The surface that the binder covers on this target, a YtkA-like domain-containing protein from Paenibacillus, is made of several strands and their neighboring loops. It offers methionines, histidines and a proline for side chains to lie against, along with exposed backbone groups that can form hydrogen bonds. All structures and outcomes here are computed predictions, and none comes from a binding experiment.

The target sequence is: MLNSRKLNVLLSLIIAATVSGCSGGKGDNNHMHAESNMSMEPIKVELSWSPLQVAAGQKVVFEALVTQDGQPVDDAKEVLFEVVNKNDKGQKLEFAGESSGDGIYKAEGTMEADGEFTVTSHVTARTQHSMPSKKLVVQP

The starting binder, a helical minibinder of 91 residues, is: DEEEEEKLRLIREIFRLKEEYLRRYRDDPEISELLEIQFRNYAVVNIDIPPSMSDEEIIEAMKSVDPDRLAKMYKGYEKTLELLIDEYLKR

Modelled complex:
């Protein structure tokens, strides 16, 4: 039995439970007493790398700039750069990012194969997870 | 059809996880509010949607997300739920 049309049932259950949970404290119950490190503004993650033109065998420095409400976030629990070949998803590289201050996390990697890759920065911070992706073309 | 079924399954699992945590902590209005805010931020940061979207609109937006990405989003959400509870219990 294919359940592609059962999303309506799932949707109904989610709405009902969301209303039950969401309305209980709308606004100001005791959340004003929460610690300041419990800011729930969305984090913003900006993924980039250097050099912009990458050839096979070159070192690449991947960078994630992590901010919340315009302020740097230097205490991310994890920053992981995932690089996956678009034409061979079994070809995957992962590089752990390290903080360099001002919300910046960097990792150095070497791109051995040429081709088209999807680079994803997996950032866990402030009890949030953000995973922006960009295309990386590696020249022969 | 099989690809659409996989997307719908992953969307269902994301919302099932949200609902399980809301149910578990329904007697604590502070944690319940944090769980709702966290889900909204999860949607904003990973689906690039306006912050005013309803849960139904978020579900619809998730249908445009690649299933492989949805699977990674699910694992990230699960991790952040655990972190939120841990941070709340430390206070």

The binder meets the target with its second and fourth helices. Helix 2 lies against target M40 and P42 and forms hydrogen bonds to the target backbone, while helix 4 runs along the target stretch from T127 to M131. Each design is built on the best one so far, called the reference, and compared with it. Mutations always refer to the binder.

We begin with K72N, in helix 4. The lysine forms a salt bridge with target E82 and rests against target H122 and M131. Binding is predicted to stay about the same, so the reference stands. The binder shifts, and asparagine keeps touching H122 and M131 without the salt bridge. This suggests that the charge pair contributes little overall, as is common where water competes for exposed charges.

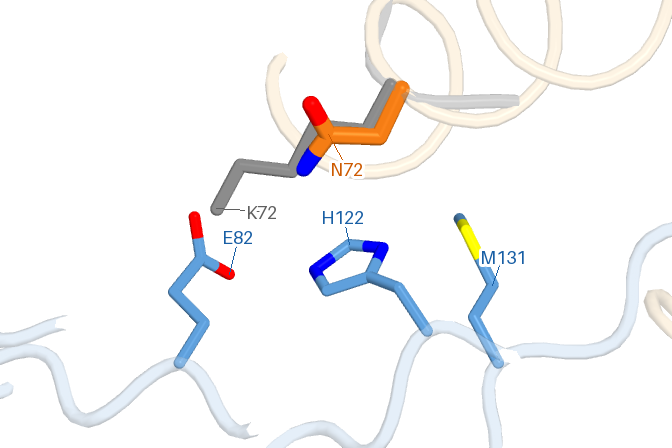
K72N near target E82, H122 and M131, with the old side chain in gray, the new one in orange and target residues in blue. Each close-up shows one of several predicted models, with close polar atoms joined by dashes; the description keeps to bonds found in a majority of the models.

K72E puts a negative charge in place of that same lysine, the partner of target E82. Again no clear change in binding is predicted, and the mutation is set aside. In a shifted pose, glutamate touches only target M131. Since even charge reversal is tolerated, the position seems to have no strong charge preference.

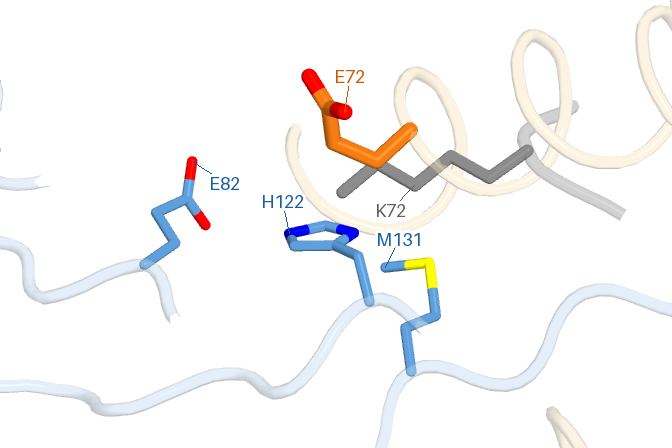
K72E with target E82, H122 and M131.

K18R exchanges one basic residue for another in helix 1, where the lysine has no lasting contact with the target. The prediction leaves binding essentially unchanged, and the lysine stays. Arginine only grazes target T18, probably too lightly to matter.

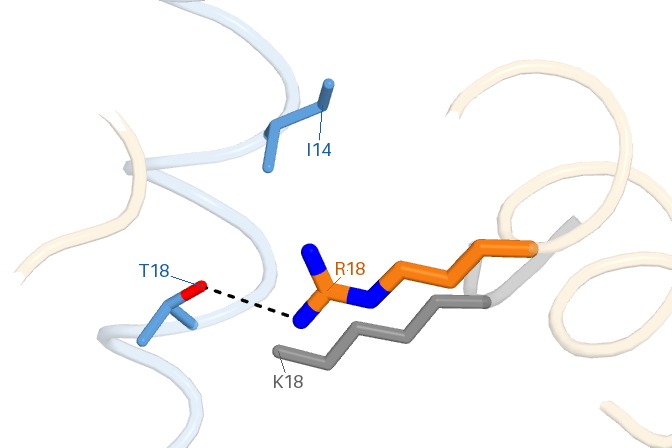
K18R with target I14 and T18.

K72S replaces the lysine that reaches target E82, H122 and M131 with a short polar residue. This mutation is predicted to strengthen binding, and the design becomes the reference. The binder shifts, leaving serine against target M131 alone. Losing the salt bridge cannot be the whole explanation, because asparagine and glutamate lose it too. Serine is the smallest residue tried here and may give the helix room to settle, though the contacts do not establish this.

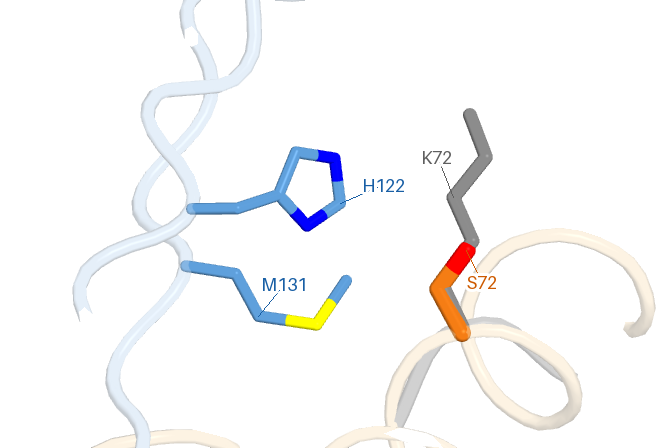
K72S with target H122 and M131.

R23E reverses a charge in helix 1, at an arginine with no regular target partner. Predicted binding holds level, and the reference keeps R23. The glutamate finds no partner either. Elsewhere binder Q38 comes to rest on target M40, with no evident benefit.

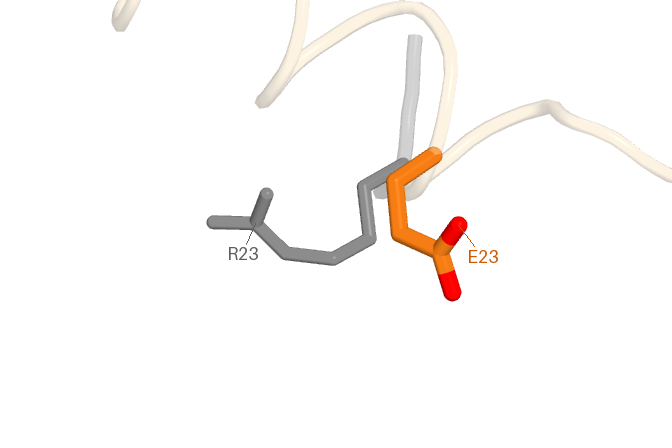
R23E, with no target residue near enough to draw.

L34E introduces a charge in helix 2, where leucine lies against target M40. The design is predicted to weaken binding and is dropped. Glutamate forms a hydrogen bond with target S39 instead, and as the binder moves, its N41 meets target Q128 and its V44 meets target P42. These additions apparently do not repay the loss of a nonpolar partner for the methionine. An exposed hydrogen bond often gains little, since water can serve both groups equally well.

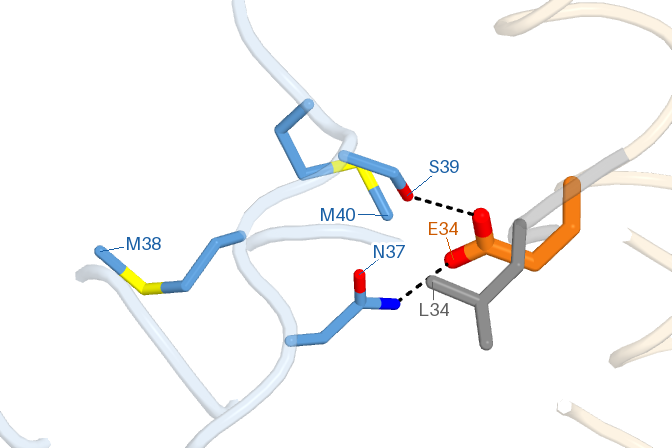
L34E beside target M38, S39 and M40.

L84Y places an aromatic ring in helix 4, where leucine sits against target T127. Here the mutation is predicted to weaken binding sharply, so leucine stays. Tyrosine touches target K77, A125, R126 and T127 and forms a hydrogen bond to the R126 backbone. However, the binder shifts and its L34 loses hold of target M40. The ring probably fits only by displacing the binder, which shows why a side chain with more contacts need not make a better interface.

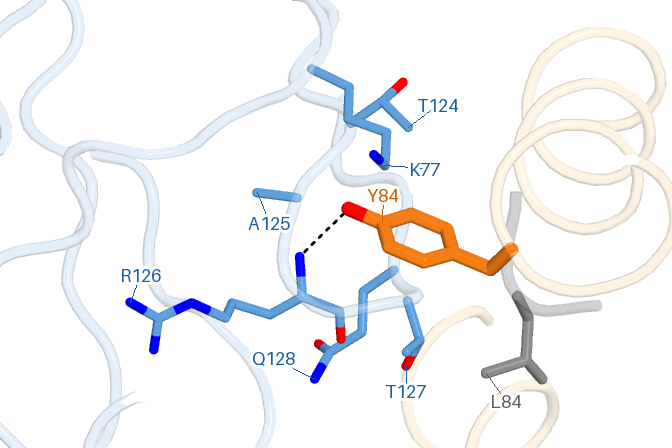
L84Y with target K77, A125, R126 and T127.

M73F, also in helix 4, replaces a methionine that lies against target M131. A large weakening of binding is predicted, and the design is discarded. Phenylalanine still touches M131, but in the altered pose binder L84 leaves target T127 for target M38. A flexible methionine can mold itself to its neighbors, whereas a rigid ring may force the whole helix to move.

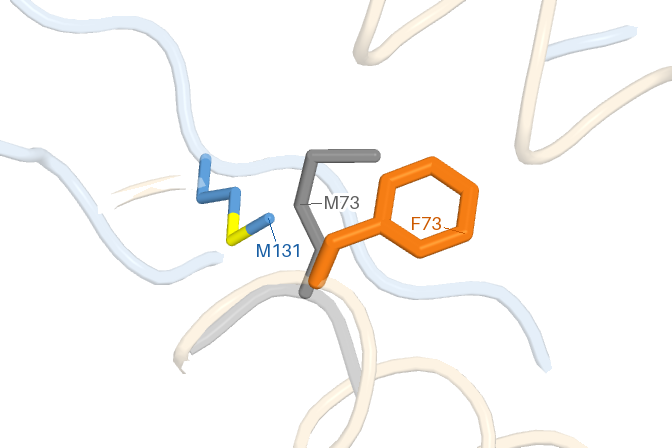
M73F against target M131.

Y42F removes the hydroxyl from a helix 2 tyrosine that has no consistent target contact. The change is predicted to strengthen binding, and it joins K72S in the reference. Phenylalanine just brushes target H129, which hardly explains the gain. One possibility is that a wholly nonpolar ring sits more comfortably at the edge of the interface, with no hydroxyl needing a partner.

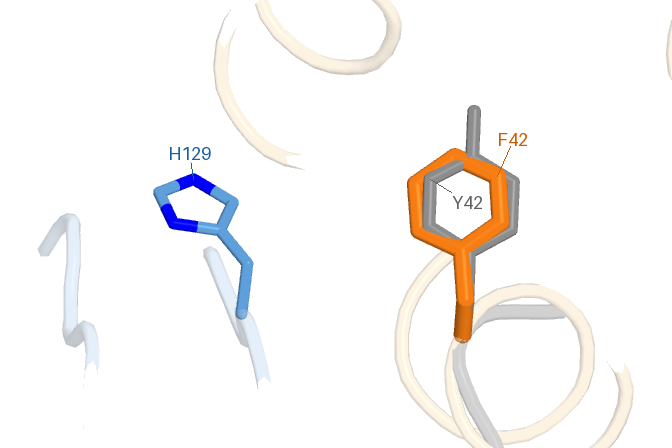
Y42F near target H129.

R16E reverses the charge of a helix 1 arginine that does not engage the target. Binding is predicted to be much as before, and the mutation is not kept. Glutamate also stays clear of the target. The pose changes and binder K79 meets target T124, apparently to little effect.

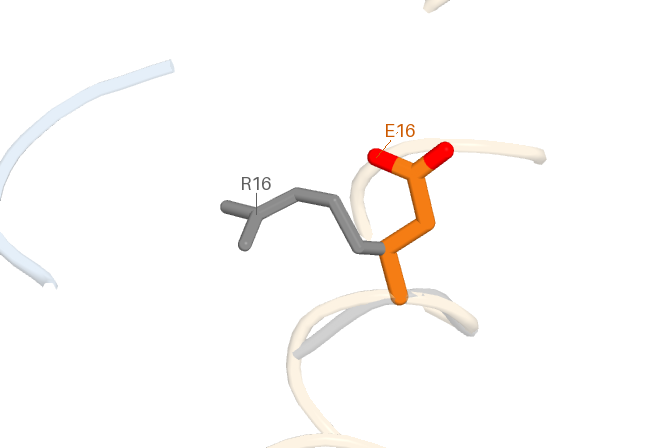
R16E, with no target residue in drawing range.

R91K alters the binder's C-terminal residue, an arginine without a stable target contact. No appreciable difference in binding is predicted, so the reference stands. Lysine is likewise unengaged. The binder shifts and its E87 loses a contact that it makes with target T127 in the reference, suggesting that this contact is dispensable.

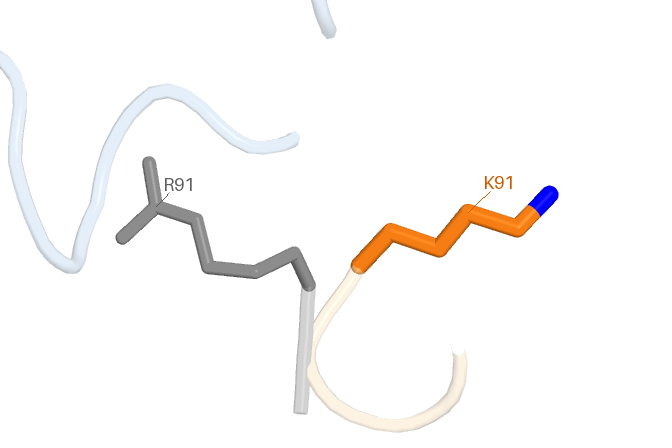
R91K, with no target residue close enough to show.

N41D turns an amide into a carboxylate in helix 2. The asparagine forms a hydrogen bond with the backbone of target M40 and lies against target P42. This mutation is predicted to weaken binding greatly and is rejected. In the shifted pose, aspartate touches target P42 and Q128, but the backbone hydrogen bond is gone. The two side chains have nearly the same shape, so chemistry is the likely cause: asparagine can donate a hydrogen bond, while charged aspartate can only accept one and is costly to shield from water.

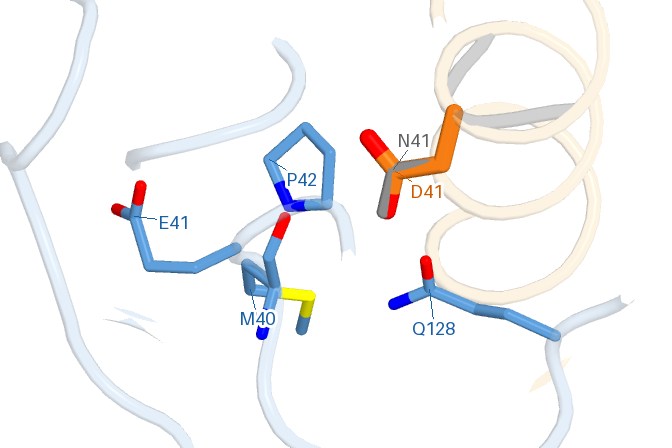
N41D among target M40, E41, P42 and Q128.

L89Q makes a position near the end of helix 4 polar, replacing a leucine with no sustained target contact. The predicted effect on binding is negligible, and leucine is retained. Glutamine makes no sustained contact either, and a shift that brings binder L34 against target M38 seems to add little.

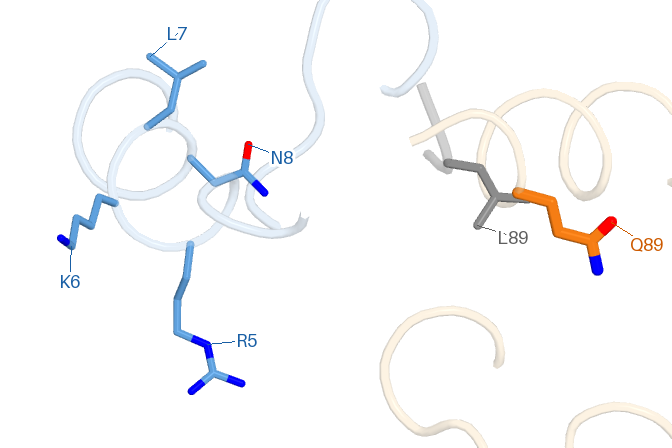
L89Q with target R5, K6, L7 and N8.

L84M swaps the leucine on target T127 for a longer, unbranched nonpolar residue. It is predicted to weaken binding, and the reference is unchanged. Methionine reaches target M38 as well as T127, while the binder shifts and its E87 comes off T127. R91K loses that E87 contact without a predicted penalty, so the fit at position 84 is the likelier cause. With both methionine and tyrosine faring worse, this spot appears to suit leucine's compact, branched shape.

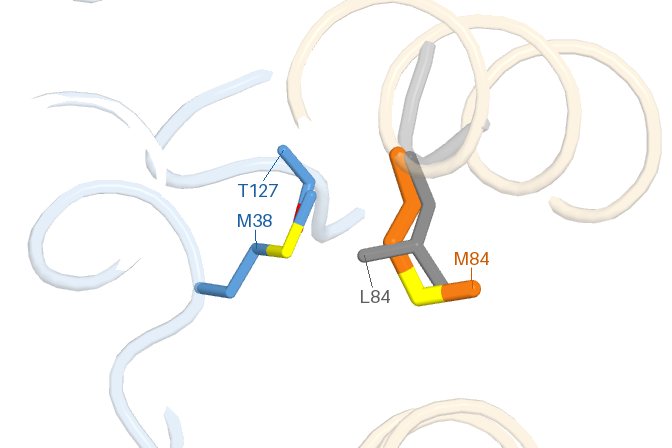
L84M with target M38 and T127.

Y88W enlarges an aromatic residue of helix 4 that, in the reference, lies against target K6. Predicted binding neither strengthens nor weakens noticeably, and tyrosine stays. Tryptophan only skims target M38, the pose changes, and binder E87 again leaves target T127. Neither ring seems to provide an important anchor.

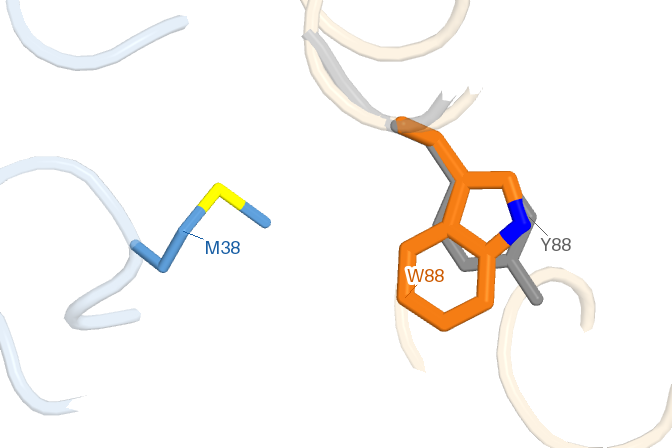
Y88W near target M38.

G76Y adds a large side chain in helix 4, where glycine makes only a glancing contact with target H129. The design is predicted to strengthen binding and becomes the reference, carrying K72S and Y42F with it. With the binder repositioned, tyrosine lies against target H122 and H129. It probably fills space that glycine leaves empty, offering a flat surface to the histidine rings. Replacing glycine may also steady the helix.

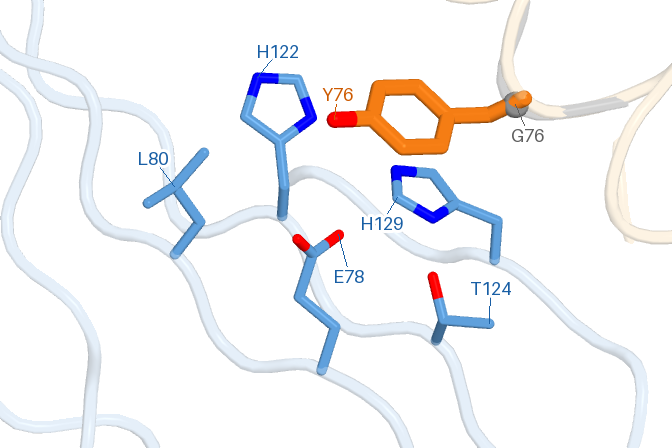
G76Y with target E78, L80, H122, T124 and H129.

R16E is now tested on this reference, where the arginine still lacks a target partner. Once more binding is predicted to change little, and the mutation is left out. The pose shifts, but glutamate forms no lasting contact, consistent with a position outside the interface.

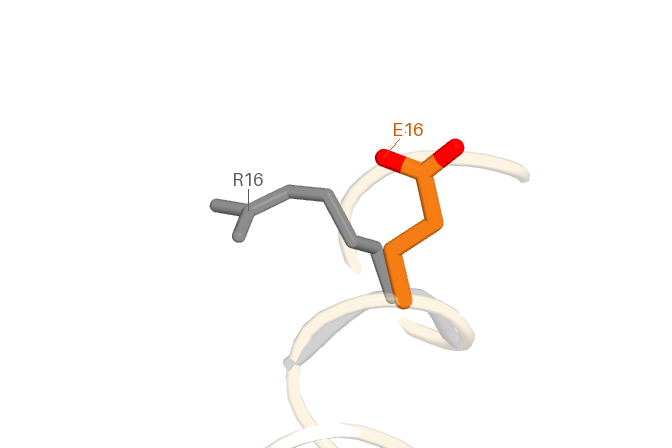
R16E in the binder carrying Y76, with no target residue near enough to draw.

R12K is a conservative exchange at another helix 1 arginine that does not hold on to the target. The prediction is for similar binding, so R12 remains. Lysine preserves the charge and gains no contact, which likely leaves the interface undisturbed.

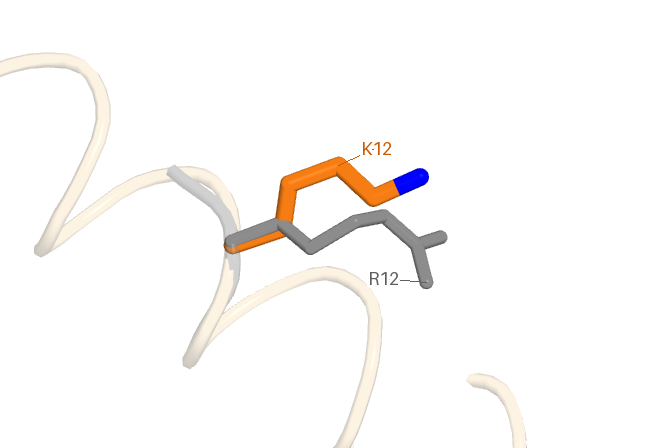
R12K, with no target residue within drawing distance.

R23E is also repeated on the current reference, again replacing an arginine without a target partner. It is predicted to leave binding about where it is and is not adopted. Although the binder shifts, glutamate stays unengaged, so the charge here seems to matter little.

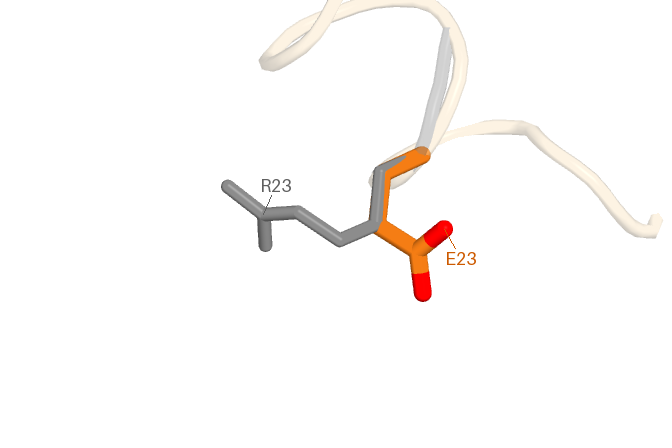
R23E in the binder carrying Y76, with no target residue close enough to show.

The best design overall is Y42F+K72S+G76Y. Together these mutations are predicted to strengthen binding greatly over the starting binder, and the interface is modelled with confidence.

Its sequence is: DEEEEEKLRLIREIFRLKEEYLRRYRDDPEISELLEIQFRNFAVVNIDIPPSMSDEEIIEAMKSVDPDRLASMYKYYEKTLELLIDEYLKR

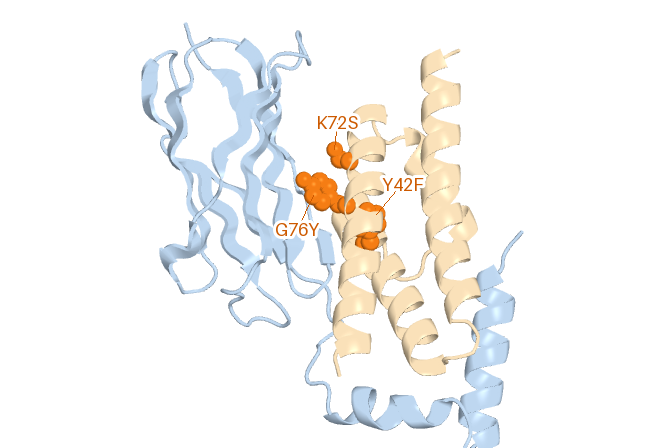
The whole final complex, with the target in pale blue, the binder in pale orange and the side chains changed from the start as orange spheres.

For this target, the predictions favor a binder that combines snug nonpolar contacts with hydrogen bonds to exposed backbone. On helix 2, binder L34 and I37 cover target M40, and position 41 is better served by an amide than by an acid, probably because it bonds to the M40 backbone. Binder Q38, N46 and R69 bond to the backbone of target T127, H129 and M131, binder T80 and L83 lie against target T127, and binder D66 and D68 pair with target K89. These supporting residues are never mutated, so their individual worth is unknown.

On helix 4, the predictions favor a small serine at 72 and a flexible methionine at 73 beside target M131, a tyrosine at 76 against target H122 and H129, and a compact leucine at 84 on target T127. Nearby on helix 2, they prefer phenylalanine to tyrosine at 42. They argue against acidic residues at binder positions 34 and 41, phenylalanine at 73, and tyrosine or methionine at 84, while the changes tried in helix 1 and at the binder's C-terminal end make little difference. Added bulk appears to pay where there is room to fill, and to cost where a side chain already fits.